# Side-chain replacements in a helical minibinder against PasT

Target sequence: MPKIRVSKWVAAPKAVVFPLAAAMEDYPKFMRNVKEVRIINREHNYAISAWKTEVDGRMICWLEEDRFYPEQGQIDYKLISGDLKKFEGSWVIEDKDGGSLVSLTVDFELGVPALAPLLNPILSKKTKENCLAMLEGIAGYVNRL

Starting binder sequence: MDEEFEKFKKRLLEFLKEFGLDSPEIKEKARKLLELYEKGNDDGFFKDVLDFQRLVKEELKRR

Predicted structure:
């Protein structure tokens, strides 16, 4: 079962970085393939959102559940629609060296386990690249402030 | 150099043969995956991988 973890240090305190990671509806402003994130339901420290991402002229849409733990600097996410058996993980923002260490994890599982040896390397590579791009987007935004 | 592409192609074809996945729809999606892999795994590849997995899942359920 693939588990991906990426991290990037960001030159801003946790109090600045955590709200940026939590403001998913703003991701289209700095993440090139994210076209829209619309909050469907919001409660204290919980959200369901609808995502639209354009890939090769095709729109991919999914529903995502997010749980926010501001005191721990953590956001747990889970895709609640799609073809994968599991696609979930966490954002963790920690104070470090006068800034923040932002970590993003993904656990995913194919709906057909026999395809794992064939497809997991490709899916893991693409997922890791996308995770790094998200962290780079946050860091770039912070650096322009 | 196409070594990684040839490895992926070989593994995909062996998988299809091992599981007897010979429907036209699955073969066409497999062909699309090979085409996209050869072009370097652009942003559209993730969706086509998921579509392929779904078709395989449905076929195996029929058995």
């Amino acid at each position: 079962m693939p588990k991906i973890r990426v991290s990037k240090w960001v030159a801003a305190p946790k109090a600045v970085v955590f709200p940026l990671a939590a403001a998913m509806e703003d991701y289209p402003k700095f993440m090139r393939n994210v076209k829209e994130v619309r909050i469907i339901n919001r409660e204290h420290n919980y959200a369901i959102s609808a995502w639209k991402t354009e890939v090769d002229g095709r729109m991919i849409c999914w529903l995502e559940e997010d749980r926010f733990y501001p005191e721990q600097g953590q956001i747990d996410y889970k895709l609640i629609s799609g073809d994968l058996k599991k696609f979930e993980g966490s954002w963790v923002i920690e104070d470090k060296d006068g800034g923040s260490l932002v970590s993003l994890t993904v656990d995913f599982e194919l709906g057909v386990p026999a395809l794992a040896p064939l497809l997991n390397p490709i899916l893991s590579k693409k997922t890791k690249e996308n995770c790094l791009a998200m962290l780079e987007g946050i860091a770039g935004y912070v650096n322009r402030l | 150099m196409d070594e990684e592409f040839e490895k992926f192609k070989k593994r995909l074809l062996e998988f299809l043969k091992e599981f007897g996945l010979d429907s036209p729809e699955i073969k066409e999606k497999a062909r699309k995956l090979l085409e996209l892999y050869e072009k370097g795994n652009d942003d559209g590849f993730f969706k086509d991988v998921l579509d392929f997995q779904r078709l395989v899942k449905e076929e195996l359920k029929r058995r």

The target is the ribosome association toxin PasT (RatA) from Carboxydocella, possibly a single domain of it. The site includes a hydrophobic loop and helical stretch from L110 to L123, bordered by D56, R58, I60, D83, L84 and K126. The 63-residue binder starts with helix 1 against target A114, L115 and L118, and helix 3 lying across the site.

All structures and binding outcomes here are computed, and none has been checked experimentally. Each variant is compared with the parent sequence, the best design up to that point. Replacements always refer to the binder.

## 1. F52I, Q53M, R62N

This variant is a poorer predicted binder. In helix 3 of the parent, F52 rests on target L115, Q53 hydrogen-bonds to the target backbone at D83, G111 and V112, and R62 has no lasting contact. Methionine cannot keep those bonds, but the variant has no reliable pose to reveal the cause.

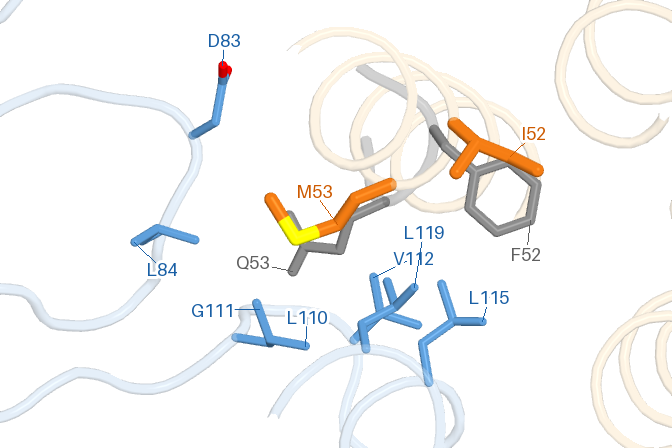
Binder Q53M and F52I near target D83, V112 and L115, with old side chains gray, new ones orange and target residues blue. In every panel, a dashed line is a polar contact in that particular model; the discussion ignores those that don't recur across predictions.

## 2. D43S, Q53L

Predicted binding is much stronger, and this variant becomes the parent sequence. S43 gives up a salt bridge to target K126 and only grazes target D56. L53 trades glutamine's hydrogen bonds for packing against target L110 and V112. Binder F15, F46 and L50 gain contacts with target V112, V55 and I60, respectively. Better hydrophobic seating plausibly outweighs the lost polar bonds, though the two replacements cannot be credited separately.

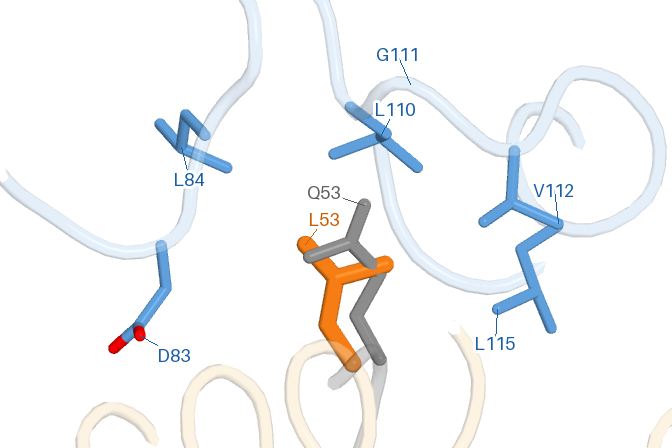
Binder Q53L beside target L110, G111 and V112.

## 3. F19W, F52R, L53V

Together these are predicted to impair binding severely, and no dependable pose emerges. In the parent, F19 touches target A114, F52 meets target L115, and L53 lies against target L110 and V112. Arginine brings charge to a nonpolar surface and valine has less reach, so either could contribute.

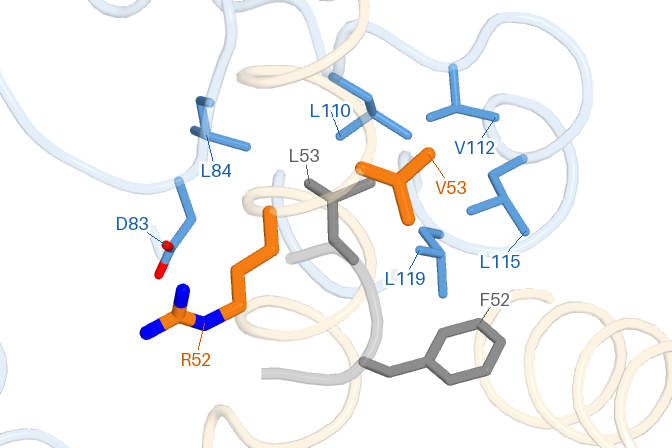
Binder L53V and F52R, superimposed on the parent's pose, near target L110, V112 and L115.

## 4. L50M, K57M

The pair is expected to hurt. Position 50 shifts from target I60 and L84 to D83. In the parent, K57 hydrogen-bonds to the target backbone at D83 and L110 while lying along G111 and V112. M57 still touches the target but lacks the amino group that donates those bonds, a plausible cost.

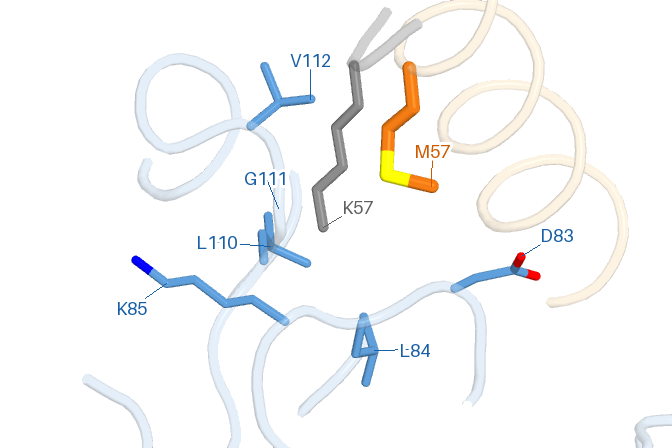
Binder K57M among target D83, L110, G111 and V112.

## 5. L12V, L50F, L53Q

Predicted binding is far weaker. The parent's leucines pack against the target: L12 on L118, L50 on I60 and L84, and L53 on L110 and V112. The replacements make them smaller, bulkier and polar, respectively. With the pose uncertain, the loss cannot be assigned to the returning glutamine alone.

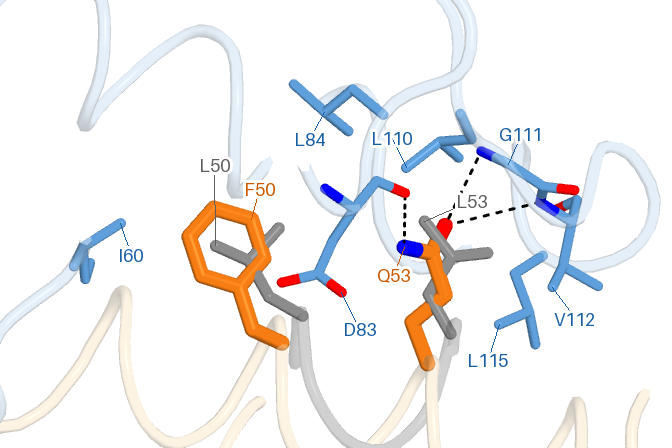
Binder L53Q and L50F near target I60, L84, L110 and V112.

## 6. F8M, L50M

This is a much poorer predicted binder. In helix 1, F8 spans target L118 and I122, whereas M8 meets P117 and L118. M50 moves to target R58 and D83. New salt bridges join binder D42 to target K125 and binder D51 to target R58, but binder F19 and Y37 lose their packing. The added ion pairs apparently do not compensate.

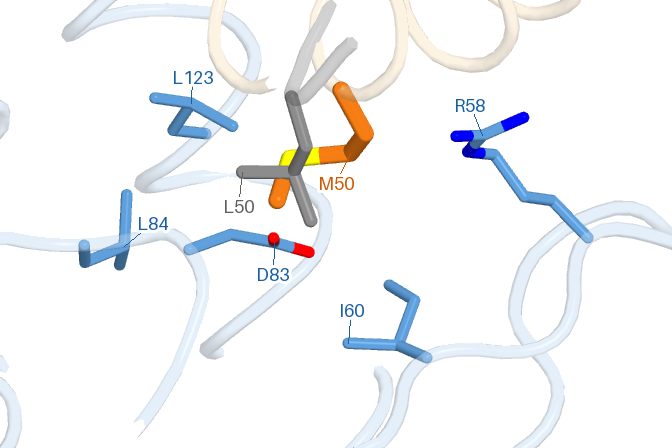
Binder L50M among target R58, I60, D83 and L84.

## 7. F8Y, S43K, K57G

These replacements are expected to hurt greatly, and the binder cannot be placed with confidence. Y8 adds a hydroxyl where phenylalanine meets target L118 and I122, and K43 adds charge near target D56. G57 removes lysine's hydrogen bonds and may also destabilize helix 3, since glycine favors helices poorly.

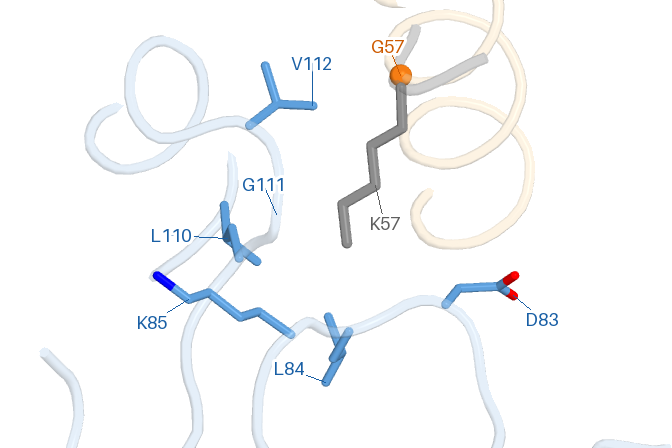
Binder K57G near target D83, L110 and V112.

## 8. F46M, D48Y, R54Y

Predicted binding is weaker. M46 keeps the ring's contacts with target V55, L123 and K126 and adds a backbone hydrogen bond to target D56, but loses target I60. Neither tyrosine engages steadily, so binder D48's salt bridge to target R58 and binder R54's contact with target D83 go unreplaced. Aromatic bulk seems of little use at these edge positions.

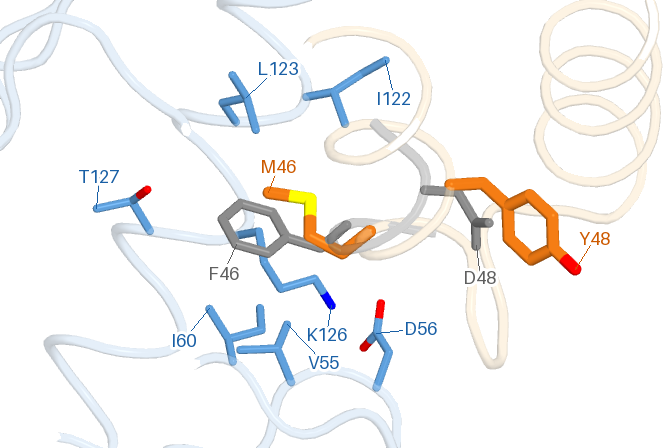
Binder F46M and D48Y with target V55, I60, L123 and K126.

## 9. F8M, R11F

The combination is predicted to impair binding sharply. M8 keeps target L118 but loses I122, while F11 adds target P117 to the L118 contact that arginine makes. Losing the ring at position 8 may matter, although these modest contact changes do not explain so large a drop.

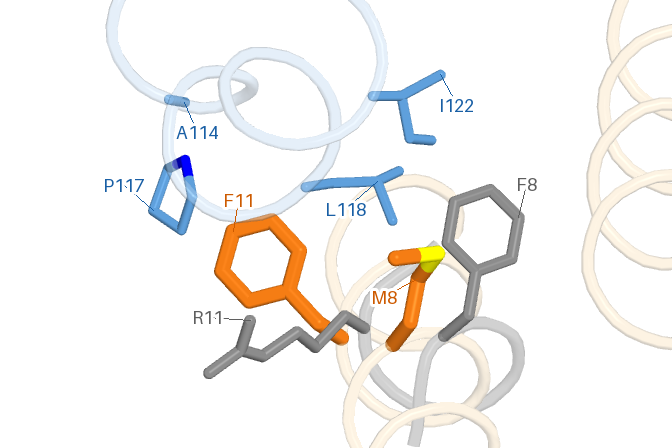
Binder R11F and F8M beside target P117, L118 and I122.

## 10. F15I, L50N

This variant is a far poorer predicted binder, with no trustworthy pose. The parent's F15 covers target V112, A114 and L115, and its L50 meets target I60 and L84. Isoleucine offers less surface and asparagine is short and polar, so hydrophobic packing probably suffers on both helices.

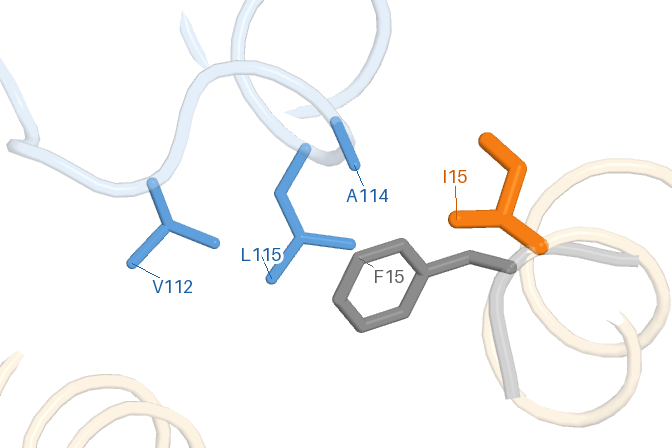
Binder F15I near target V112, A114 and L115.

## 11. G44K, F45Y, K57S

These changes are expected to hurt. K44 rests against target D56, which glycine only brushes, and Y45 preserves the contact with target I122. S57 loses lysine's backbone hydrogen bonds and scarcely reaches target V112. Serine can donate a hydrogen bond but appears too short to do so here.

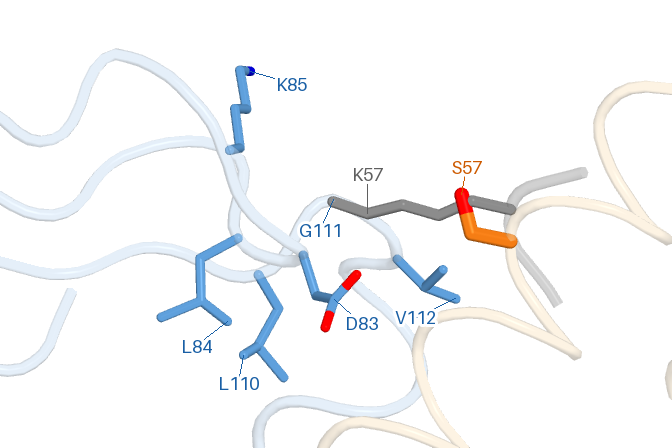
Binder K57S facing target D83, L110 and V112.

## 12. L12I, F19W, D48Y

The result is weaker predicted binding. I12 still meets target L118, but W19, despite its size, makes only glancing contact with target A114. Y48 forfeits the salt bridge to target R58 and hardly touches it. The larger rings seem to add nothing that offsets these losses.

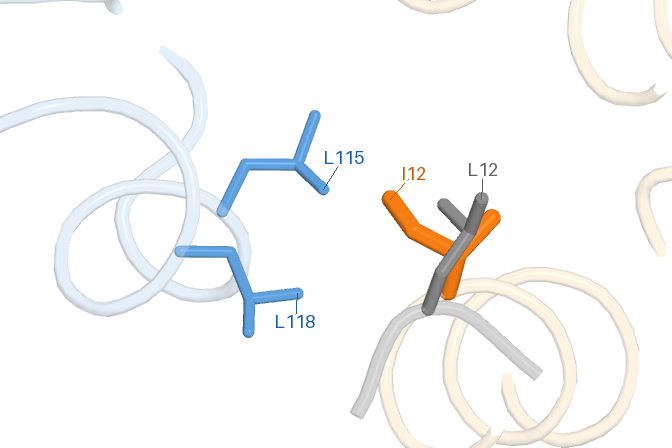
Binder L12I beside target L115 and L118.

## 13. E6K, V49A, L50M

This variant is a much better predicted binder and becomes the parent sequence. Position 6 stays clear of the target. A49 largely withdraws from target L119 and L123, while M50 leaves target I60 and L84 for R58, D83 and L123. Binder R11 gains target P117, and binder D42 gains target I122 and a salt bridge to K125. Binder F8 and Y37 lose target I122, and binder D48 loses its salt bridge.

L50M also occurs in unfavorable variants 4 and 6, so its value may depend on context. One inference is that alanine makes room for methionine to reach target L123, but no variant isolates this.

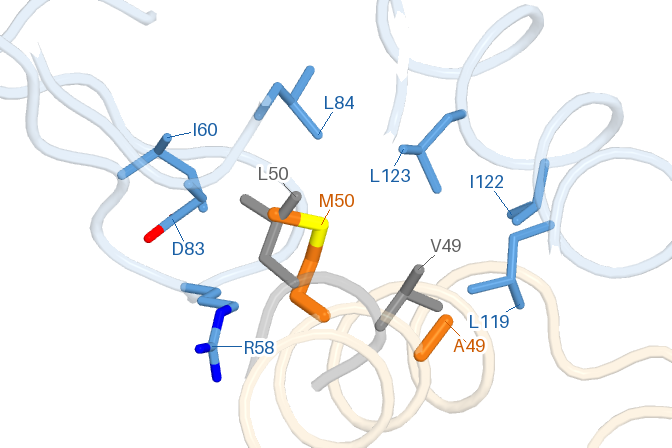
Binder L50M and V49A with target R58, D83, L119 and L123.

## 14. R11F, E18K, K57M

Predicted binding is weaker than for the new parent. F11 touches target P117 and L118 just as arginine does, and position 18 remains off the interface. M57 keeps the packing on target G111 and V112 without the backbone hydrogen bonds, and binder M50 loses target L123. Packing alone again seems insufficient at position 57.

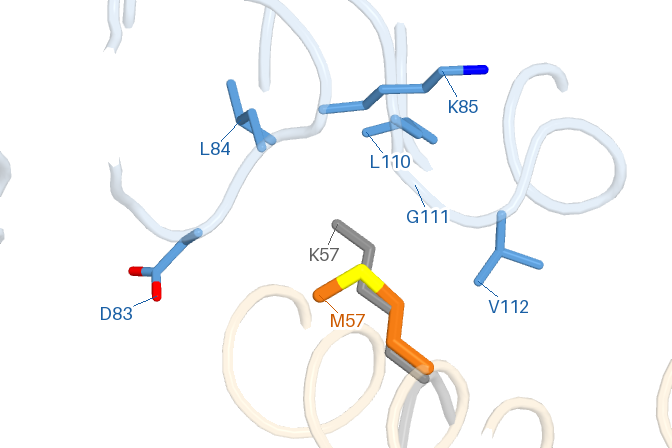
Binder K57M alongside target D83, L110, G111 and V112.

## 15. F8L, D51S, K57L

This set is predicted to impair binding. L8 adds target P117 to its L118 contact, while binder R11 and L12 leave L118. S51 reduces a salt bridge with target R58 to a hydrogen bond, and L57 retains only target V112. Both the weaker polar anchoring and the rearranged helix 1 could contribute.

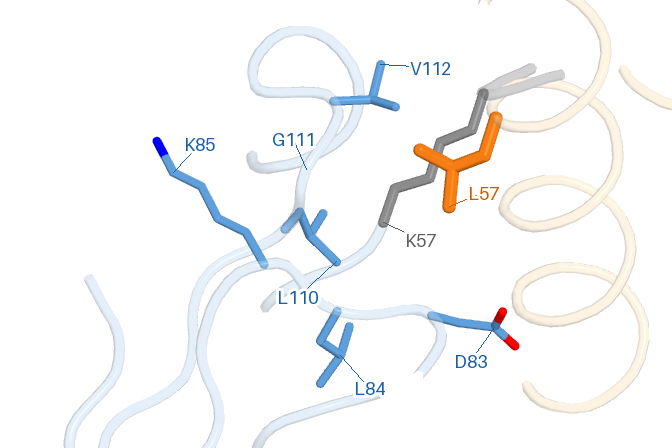
Binder K57L near target D83, L110 and V112.

## 16. F8M, K27L

These two are expected to hurt. Position 27, in helix 2, contacts the target in neither form. M8 reaches target P117 as well as L118, but binder L33, L34 and Y37 take over L118 from binder R11 and L12. With variants 6 and 9, this suggests that flexible methionine seats helix 1 less well than phenylalanine.

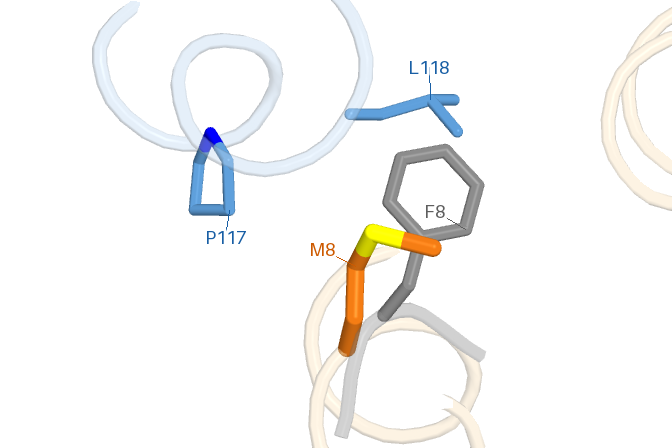
Binder F8M near target P117 and L118, with the parent superimposed on the variant's pose.

## 17. L12V, F15W, D42Y

Predicted binding is much weaker. V12 touches target P117 as well as L118. W15 hydrogen-bonds to the target backbone at P113 and A114 but abandons target V112, L115 and L118, which binder F8 also leaves. Y42 keeps target I122 but cannot form a salt bridge with K125. The new hydrogen bonds appear to be a poor exchange for the displaced packing.

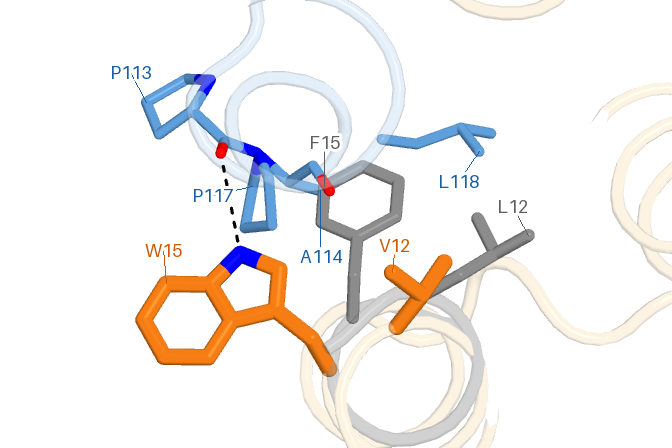
Binder F15W and L12V near target P113, A114, P117 and L118, with the parent superimposed on the variant's pose.

## 18. F15Y, D42W, A49V

The variant is a far poorer predicted binder, and its pose is unresolved. Y15 brings a hydroxyl to the nonpolar patch around target L115, and W42 removes the charge paired with target K125. Restoring valine where A49 only skims target L119 might crowd binder M50. Their separate effects are unknown.

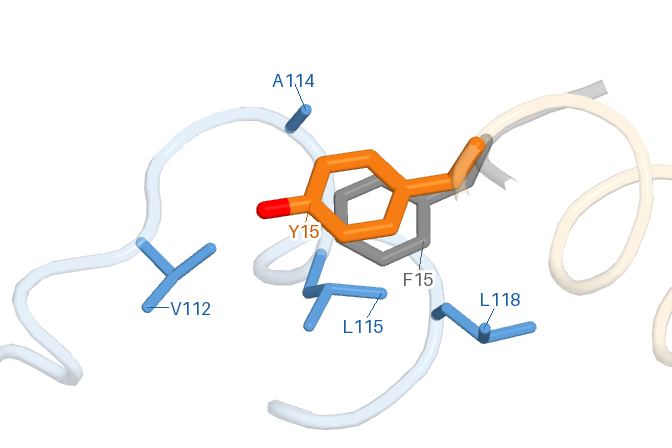
Binder F15Y near target V112, A114, L115 and L118.

## The resulting design and the target's preferences

The best design is variant 13, which carries E6K, D43S, V49A, L50M and Q53L. Its interface is modelled with confidence, and its predicted binding is much stronger than that of the starting binder.

Final binder sequence: MDEEFKKFKKRLLEFLKEFGLDSPEIKEKARKLLELYEKGNDSGFFKDAMDFLRLVKEELKRR

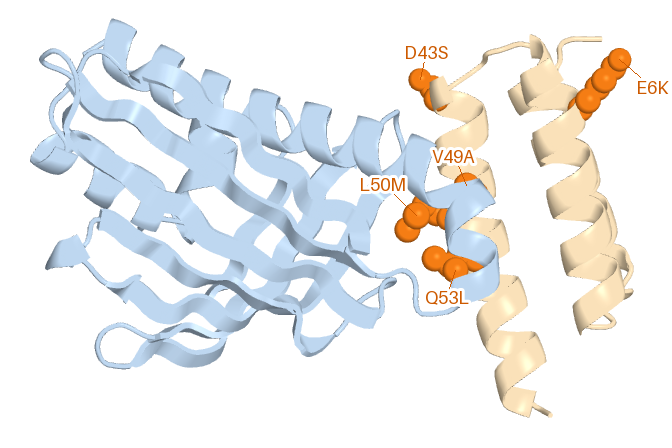
The final complex, with the target pale blue, the binder pale orange and side chains differing from the start as orange spheres.

Every variant combines replacements, so preferences at single positions are inferences. The predictions favor hydrophobic coverage of target L110 to L123. On binder helix 1, that means phenylalanine at 8, 15 and 19 and leucine at 12. On helix 3, it means F45 against target I122, F46 against target V55, I60 and L123, F52 against target L115, and L53 against target L110. Small A49 beside flexible M50 is favored as part of a combination.

Around this core, the predictions favor long, hydrogen-bonding K57 for the target backbone at D83 and L110, small polar S43 for target D56, and acidic D42 and D51 for target K125 and R58.

They disfavor variants that remove lysine from binder position 57, alter the phenylalanines at 8 or 15, put charge or polarity into the hydrophobic face, or exchange acidic edge residues for large aromatics.